Designing a minibinder against an HPr family protein

An exposed hydrophobic patch with a polar rim poses a double problem: a binder has to cover the nonpolar side chains without stranding the nearby polar groups away from water. The phosphotransferase system HPr family protein from Desulfomonile tiedjei presented such a site to a 90-residue minibinder. All structures and binding effects described here were inferred by computation, and none was observed in an experiment.

Target sequence: MILNYELLETKLTVSNELGLHARVATMMVQAMQNYSSQVTLVKDGVEVDARSVLGLLLLAATPGCEITVRAYGPDSEQAIQEISRLIQNEEPEKG

Starting binder: SEEEYEEFVDNLTDEELDRIVDERFEKYRKKNPGVDPEKYARDRREFKKILKKLKNSSSPEAREMLREIIRDIREDPEEFDEFLREALKQ

Here is the predicted structure of the unmutated complex.
């Protein structure tokens, strides 16, 4: 049985206060452990793996910038939704 | 003061940033001697590139991001060790 997945691509605006900084990058890599899809982020022609915390920082995605998220796999829609939550919120909800 | 800290970071040279990264990565390696030497060297080099990219940006937001990273390095919170662990695990 061969499974074909659709490449999902969406543009998101980074709206959290400090952008894709070390804490958000760490949370994103940890969150991606729950997904099987291949996920990359693109900014200004630079494409990085969403599972690479240093790659995420390399984007230098500051507040107000636009990034493109590309996801391919069985749970790509859910992976994109989680990325959207992380870059549009300051922190995960606490207690 | 916070103003003195901001001026300190804003005036760091590329060489001073490299030294800050070298010292922080060495501190991590001493606590974690099992880290892969090739990944350690690669990640250290990449982190230096990131800091210089932020330093050389004209964006006020990039300067804030650099200041927060340097603050994390200097204050050494457990949160930053988690960041390095994730980087060097990959």
């Amino acid at each position: 049985m061969i499974l074909n997945y659709e490449l999902l691509e969406t543009k998101l605006t980074v709206s959290n206060e400090l952008g894709l900084h070390a804490r958000v990058a760490t949370m994103m890599v940890q969150a991606m452990q729950n997904y099987s899809s291949q996920v990359t982020l693109v900014k200004d022609g630079v494409e990085v793996d969403a599972r690479s915390v240093l790659g995420l920082l390399l984007l230098a995605a500051t507040p107000g910038c636009e990034i493109t998220v590309r996801a391919y796999g069985p749970d790509s829609e859910q992976a994109i939704q989680e990325i959207s939550r992380l870059i549009q919120n300051e922190e995960p909800e606490k207690g | 003061s916070e103003e003195e800290y901001e001026e300190f970071v804003d005036n760091l040279t590329d060489e001073e940033l490299d030294r800050i990264v070298d010292e922080r990565f060495e501190k991590y390696r001493k606590k974690n001697p099992g880290v892969d030497p090739e990944k350690y060297a690669r990640d250290r080099r990449e982190f230096k590139k990131i800091l210089k990219k932020l330093k050389n940006s004209s964006s006020p937001e990039a300067r804030e991001m650099l200041r927060e990273i340097i603050r994390d390095i200097r204050e050494d919170p457990e949160e930053f060790d988690e960041f390095l662990r994730e980087a060097l695990k990959q």

In the starting model, binder helix 3 laid F47 and I50 against target L54, while F83 in helix 5 met target A22, V53, L54 and L57. From helix 4, M65 reached the target loops around G19 and T62. Binder glutamates faced the rim at target R23 and Q30. Each trial made substitutions in the best binder so far, called the parent sequence.

Trial 1. As a variant of the parent sequence, E82Q/E86K was predicted to be a far weaker binder. Both helix 5 glutamates had hydrogen-bonded to target Q30, and the variant could not be placed reliably on the target. Glutamine can still accept a hydrogen bond from an amide whereas lysine cannot, which suggested E86K as a cause, although the paired change could not establish that.

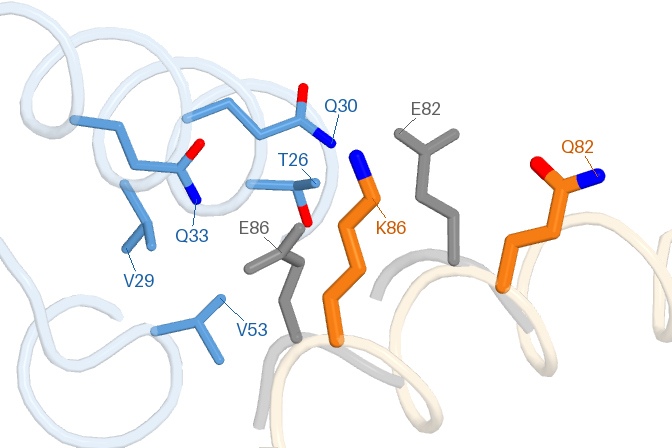
E82Q/E86K overlaid on the parent's pose near target V29, Q30 and Q33, with old side chains in gray, new ones in orange and target residues in blue. Dashes in these pictures mark polar contacts in a single prediction; the discussion ignores those that don't recur across predictions.

Trial 2. D72M made the binder's modelled binding worse. In this parent sequence, D72 in helix 4 had no consistent contact with the target, and the methionine variant gave no dependable bound structure. The contacts did not explain the loss.

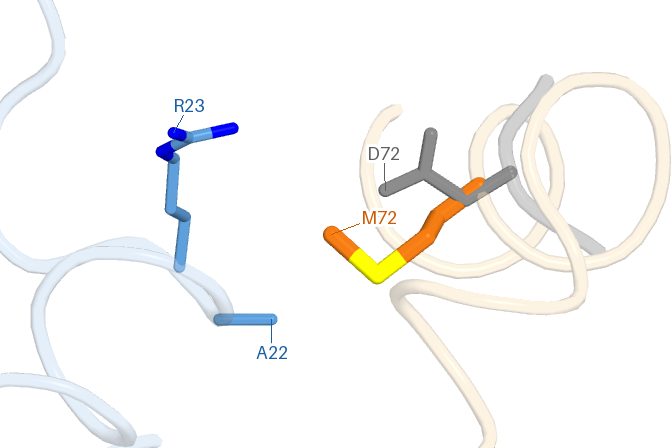
D72M beside target A22 and R23.

Trial 3. The M65H/K89T variant was computed to be a worse binder than the parent sequence. M65 had rested against target G19, H21 and T62, while K89 in helix 5 only grazed target Q33. The variant's placement was uncertain. A rigid, polar imidazole may have suited those loops less well than flexible methionine, but K89T could also have contributed.

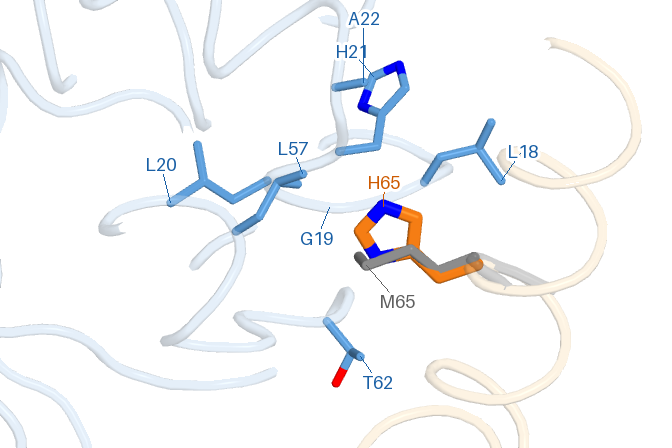
M65H overlaid on the parent's pose near target G19, H21 and T62.

Trial 4. Relative to the parent sequence, F83H seemed to strongly disfavor complex formation in the prediction. F83 had covered target A22, V53, L54 and L57, and with histidine no convincing complex emerged. Histidine keeps a flat ring but adds nitrogens that need hydrogen-bond partners. These aliphatic side chains offer none, so the position probably depended on hydrophobicity.

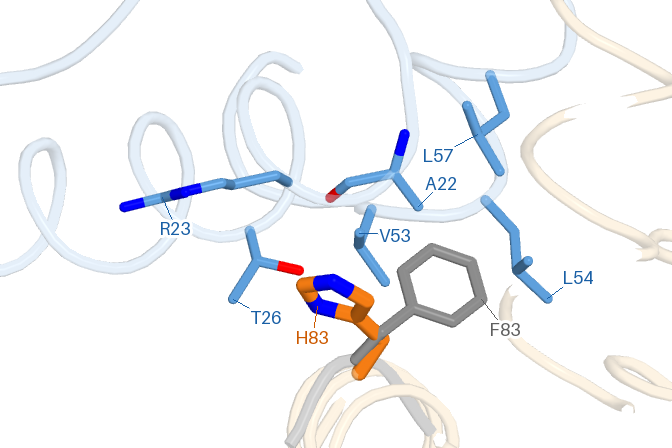
F83H overlaid on the parent's pose among target A22, V53, L54 and L57.

Trial 5. The E61F/Q90L variant was one to drop, with far worse predicted binding. E61 in helix 4 had lain against target T62 and P63. The terminal Q90 had touched target S52 and hydrogen-bonded to the backbone of target R51, a bond no leucine side chain can make. Without a reliable model of the new complex, neither substitution could be singled out.

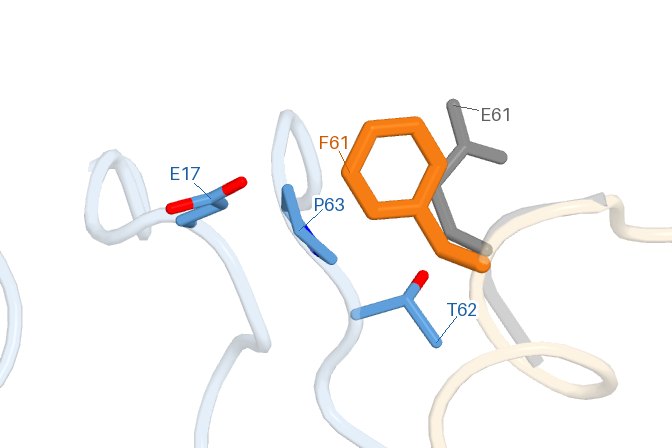
E61F overlaid on the parent's pose near target E17, T62 and P63.

Trial 6. E82K/F83W was predicted to be a much weaker binder than the parent sequence. It altered both a hydrogen-bond partner of target Q30 and the ring covering the hydrophobic patch, leaving no well-defined binding arrangement. Tryptophan may have been too bulky for the space that phenylalanine filled, though the neighboring charge reversal complicated that reading.

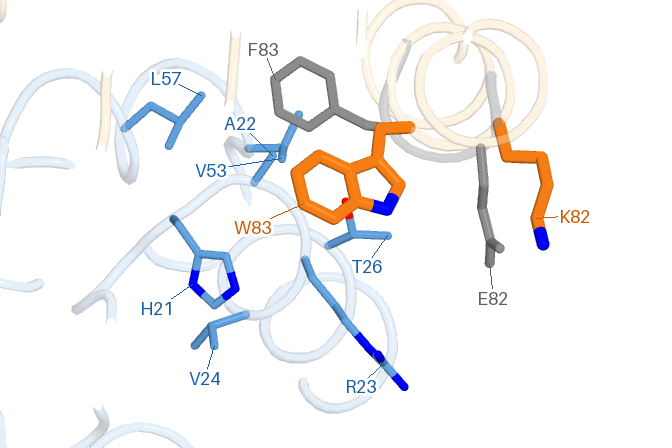
E82K/F83W overlaid on the parent's pose near target A22, T26, V53 and L57.

Trial 7. E86N alone made computed binding far worse. E86 had hydrogen-bonded to target Q30, and the variant's position on the target could not be trusted. Asparagine is shorter, neutral and less favorable in a helix, so reach, charge or helix stability could have mattered. The result also fitted the suspicion about E86K in trial 1.

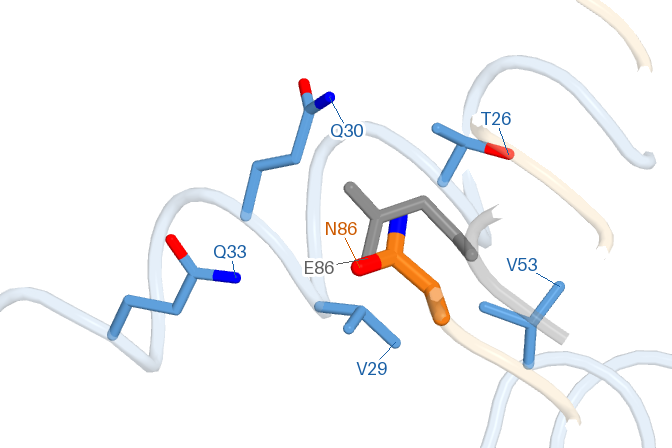
E86N near target V29, Q30 and V53.

Trial 8. The I69N/E79D variant was a better predicted binder and became the parent sequence. In helix 4, I69 had made no lasting target contact, whereas N69 brushed target A22. In helix 5, E79 had formed a salt bridge with target R23, which the shorter D79 only skimmed. Binder Q90 also lost its bond to the target R51 backbone. These contacts did not account for the gain, and neither substitution was tested alone.

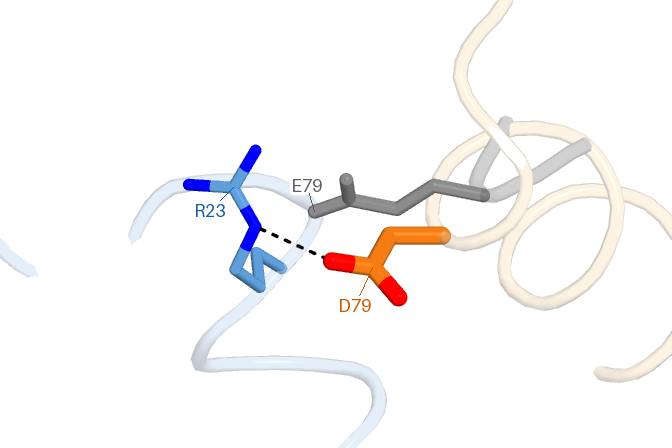
E79D beside target R23.

Trial 9. Relative to the new parent sequence, E61M/F80Y appeared to disfavor the modelled complex. M61 met target T62 and P63 just as glutamate had. Y80 in helix 5 lightly touched target A22, where F80 had lacked a regular partner, and binder Q90 regained its backbone bond. Nothing in those contacts explained the decline.

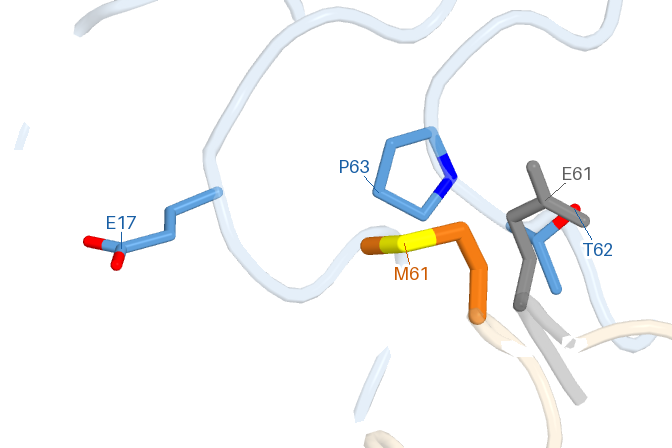
E61M near target E17, T62 and P63.

Trial 10. The A62I/M65K variant was discarded, as it was expected to bind far worse. In helix 4, A62 had just reached target T62, and M65 had nestled against target G19 and T62. No credible bound structure was found for the variant. Burying lysine's charge could have been costly, as could fitting a branched isoleucine into alanine's space.

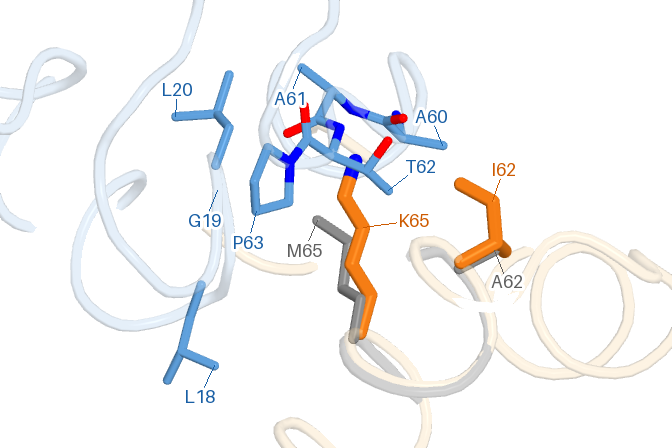
A62I/M65K overlaid on the parent's pose near target G19, L20 and T62.

Trial 11. As a variant of the parent sequence, M65W was a weaker binder in the prediction. Tryptophan kept methionine's contacts with target G19 and T62 and added target L20, H21, L57, A60 and A61. Binder E86 and Q90 gained hydrogen bonds too. However, binder I50, E68 and A87 lost their packing against target L57, L18 and L54, respectively. The large ring may have improved its own fit at the expense of the wider interface.

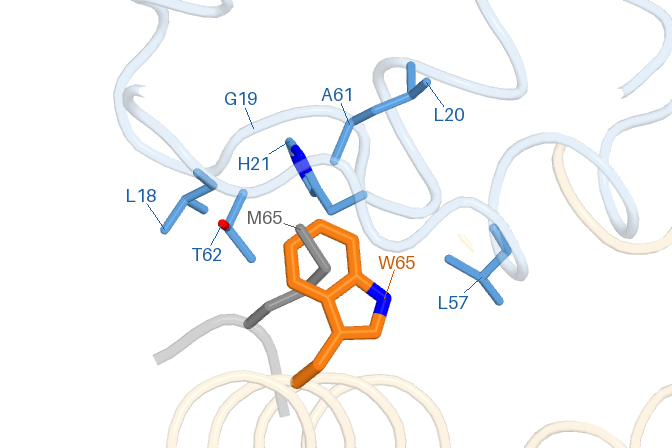
M65W among target G19, L20, H21, L57 and T62.

Trial 12. E61D/E82K left predicted binding about the same, and the parent sequence was retained. D61 gave up glutamate's contact with target P63 but stayed against target T62 and hydrogen-bonded to it. K82 lost the bond to target Q30 and only grazed target T26, where E82 had packed. Either the effects offset each other or both were small. This tolerance of E82K pointed toward F83W as the likelier problem in trial 6, albeit in a different parent sequence.

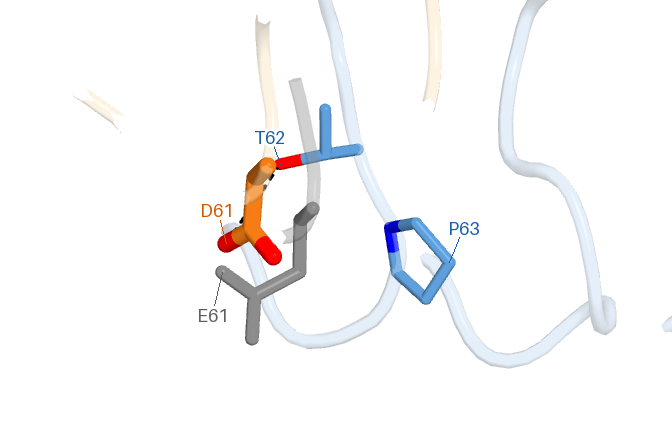
E61D beside target T62 and P63.

Trial 13. The L88F variant was modelled as a better binder than the parent sequence and was carried forward. Neither leucine nor phenylalanine at this helix 5 position made sustained contact with the target. Elsewhere, binder M65 picked up target L20, while N69 settled against target H21 and hydrogen-bonded to the target A22 backbone. The benefit was presumably indirect, perhaps a change in how the binder's helices sat together.

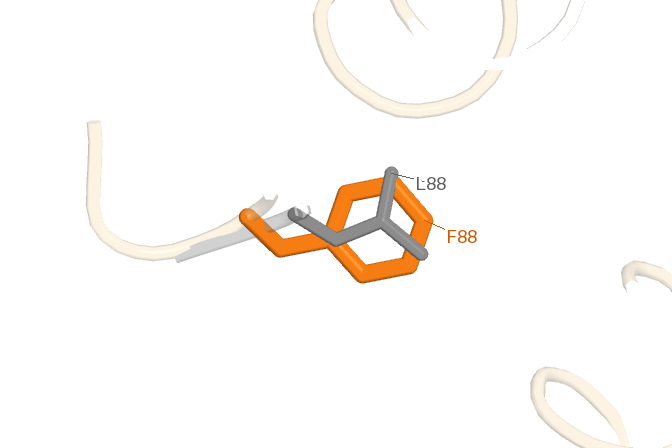
L88F, with no target residue close enough to be drawn.

Trial 14. Relative to the parent sequence, binder L54F seemed to leave computed complex formation essentially unaffected and was not kept. The helix 3 phenylalanine turned a glancing contact with target A60 into a firm one, and binder E86 gained packing against target Q30. Meanwhile, binder M65 lost target G19, and binder E68 and N69 lost target H21. The gains and losses plausibly cancelled.

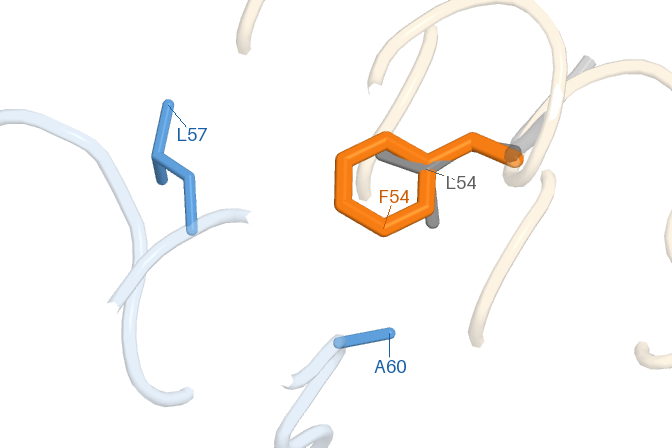
Binder L54F near target L57 and A60.

Trial 15. D72M, tried again, made predicted binding far better and entered the parent sequence. By now D72 lay against target A22 and hydrogen-bonded to target H21 and the target R23 backbone. Methionine gave up those bonds and lay along target A22 and R23. Binder D76 gained a salt bridge to that arginine, D79 packed against it, and E86 bonded to target Q30, although N69 lost target H21. Removing a carboxylate may have freed the arginine to pair with other acids while methionine covered its nonpolar stem. The same substitution had hurt in trial 2, so its value apparently depended on some combination of I69N, E79D and L88F.

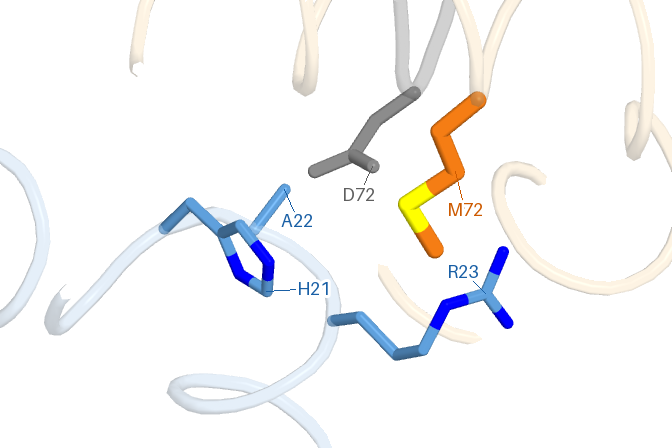
D72M near target H21, A22 and R23.

Trial 16. E68V was predicted to be a weaker binder than the parent sequence and was set aside. Both glutamate and valine at this helix 4 position leaned on target L18 and H21, so the contacts offered no explanation. Valine's lower helix propensity and the loss of charge were both possible causes.

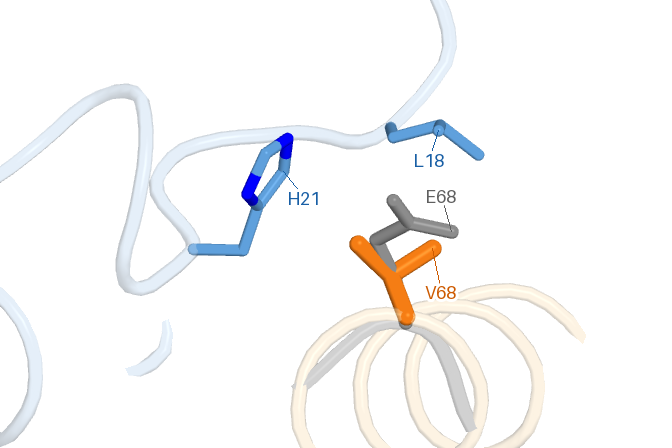
E68V beside target L18 and H21.

The best design overall came from trial 15 and carried I69N/D72M/E79D/L88F. It was predicted to bind far better than the starting binder, with a confidently modelled interface.

Final binder: SEEEYEEFVDNLTDEELDRIVDERFEKYRKKNPGVDPEKYARDRREFKKILKKLKNSSSPEAREMLRENIRMIREDPEDFDEFLREAFKQ

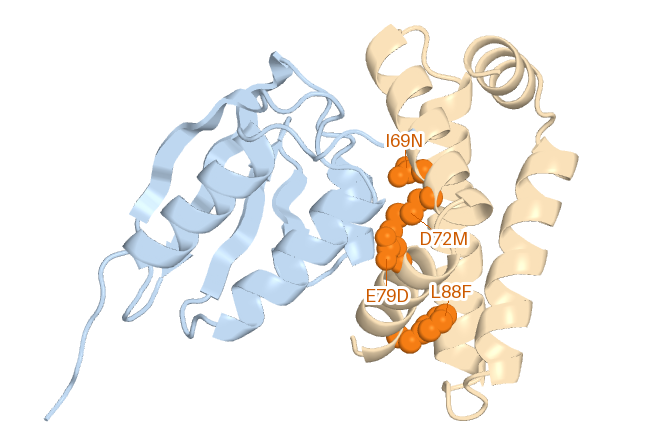
The whole final complex, with the target in pale blue, the binder in pale orange and the side chains of I69N/D72M/E79D/L88F as orange spheres.

The predictions favored a binder that covered target V53, L54, L57 and L58 with nonpolar side chains: F47, I50, F83 and A87. Of these, only position 83 was varied, and phenylalanine fared best. Against the target stretch from L18 to R23, they favored flexible methionine at binder position 65, glutamate over valine at 68, and methionine at 72 once the other retained substitutions were present. N69 supplied a hydrogen bond to the target backbone, and phenylalanine at 88 helped from outside the interface.

At the rim, the favored design offered acidic side chains: binder D76 and D79 for target R23, and E82 and E86 for target Q30, with E86 appearing the less replaceable glutamate. The predictions argued against histidine at binder position 83, asparagine at 86 and tryptophan at 65. Paired substitutions also cast doubt on tryptophan at 83, lysine at 86, histidine or lysine at 65, and hydrophobic residues at 61. Overall, they favored well-fitted nonpolar side chains over the patch and carboxylates within reach of its rim.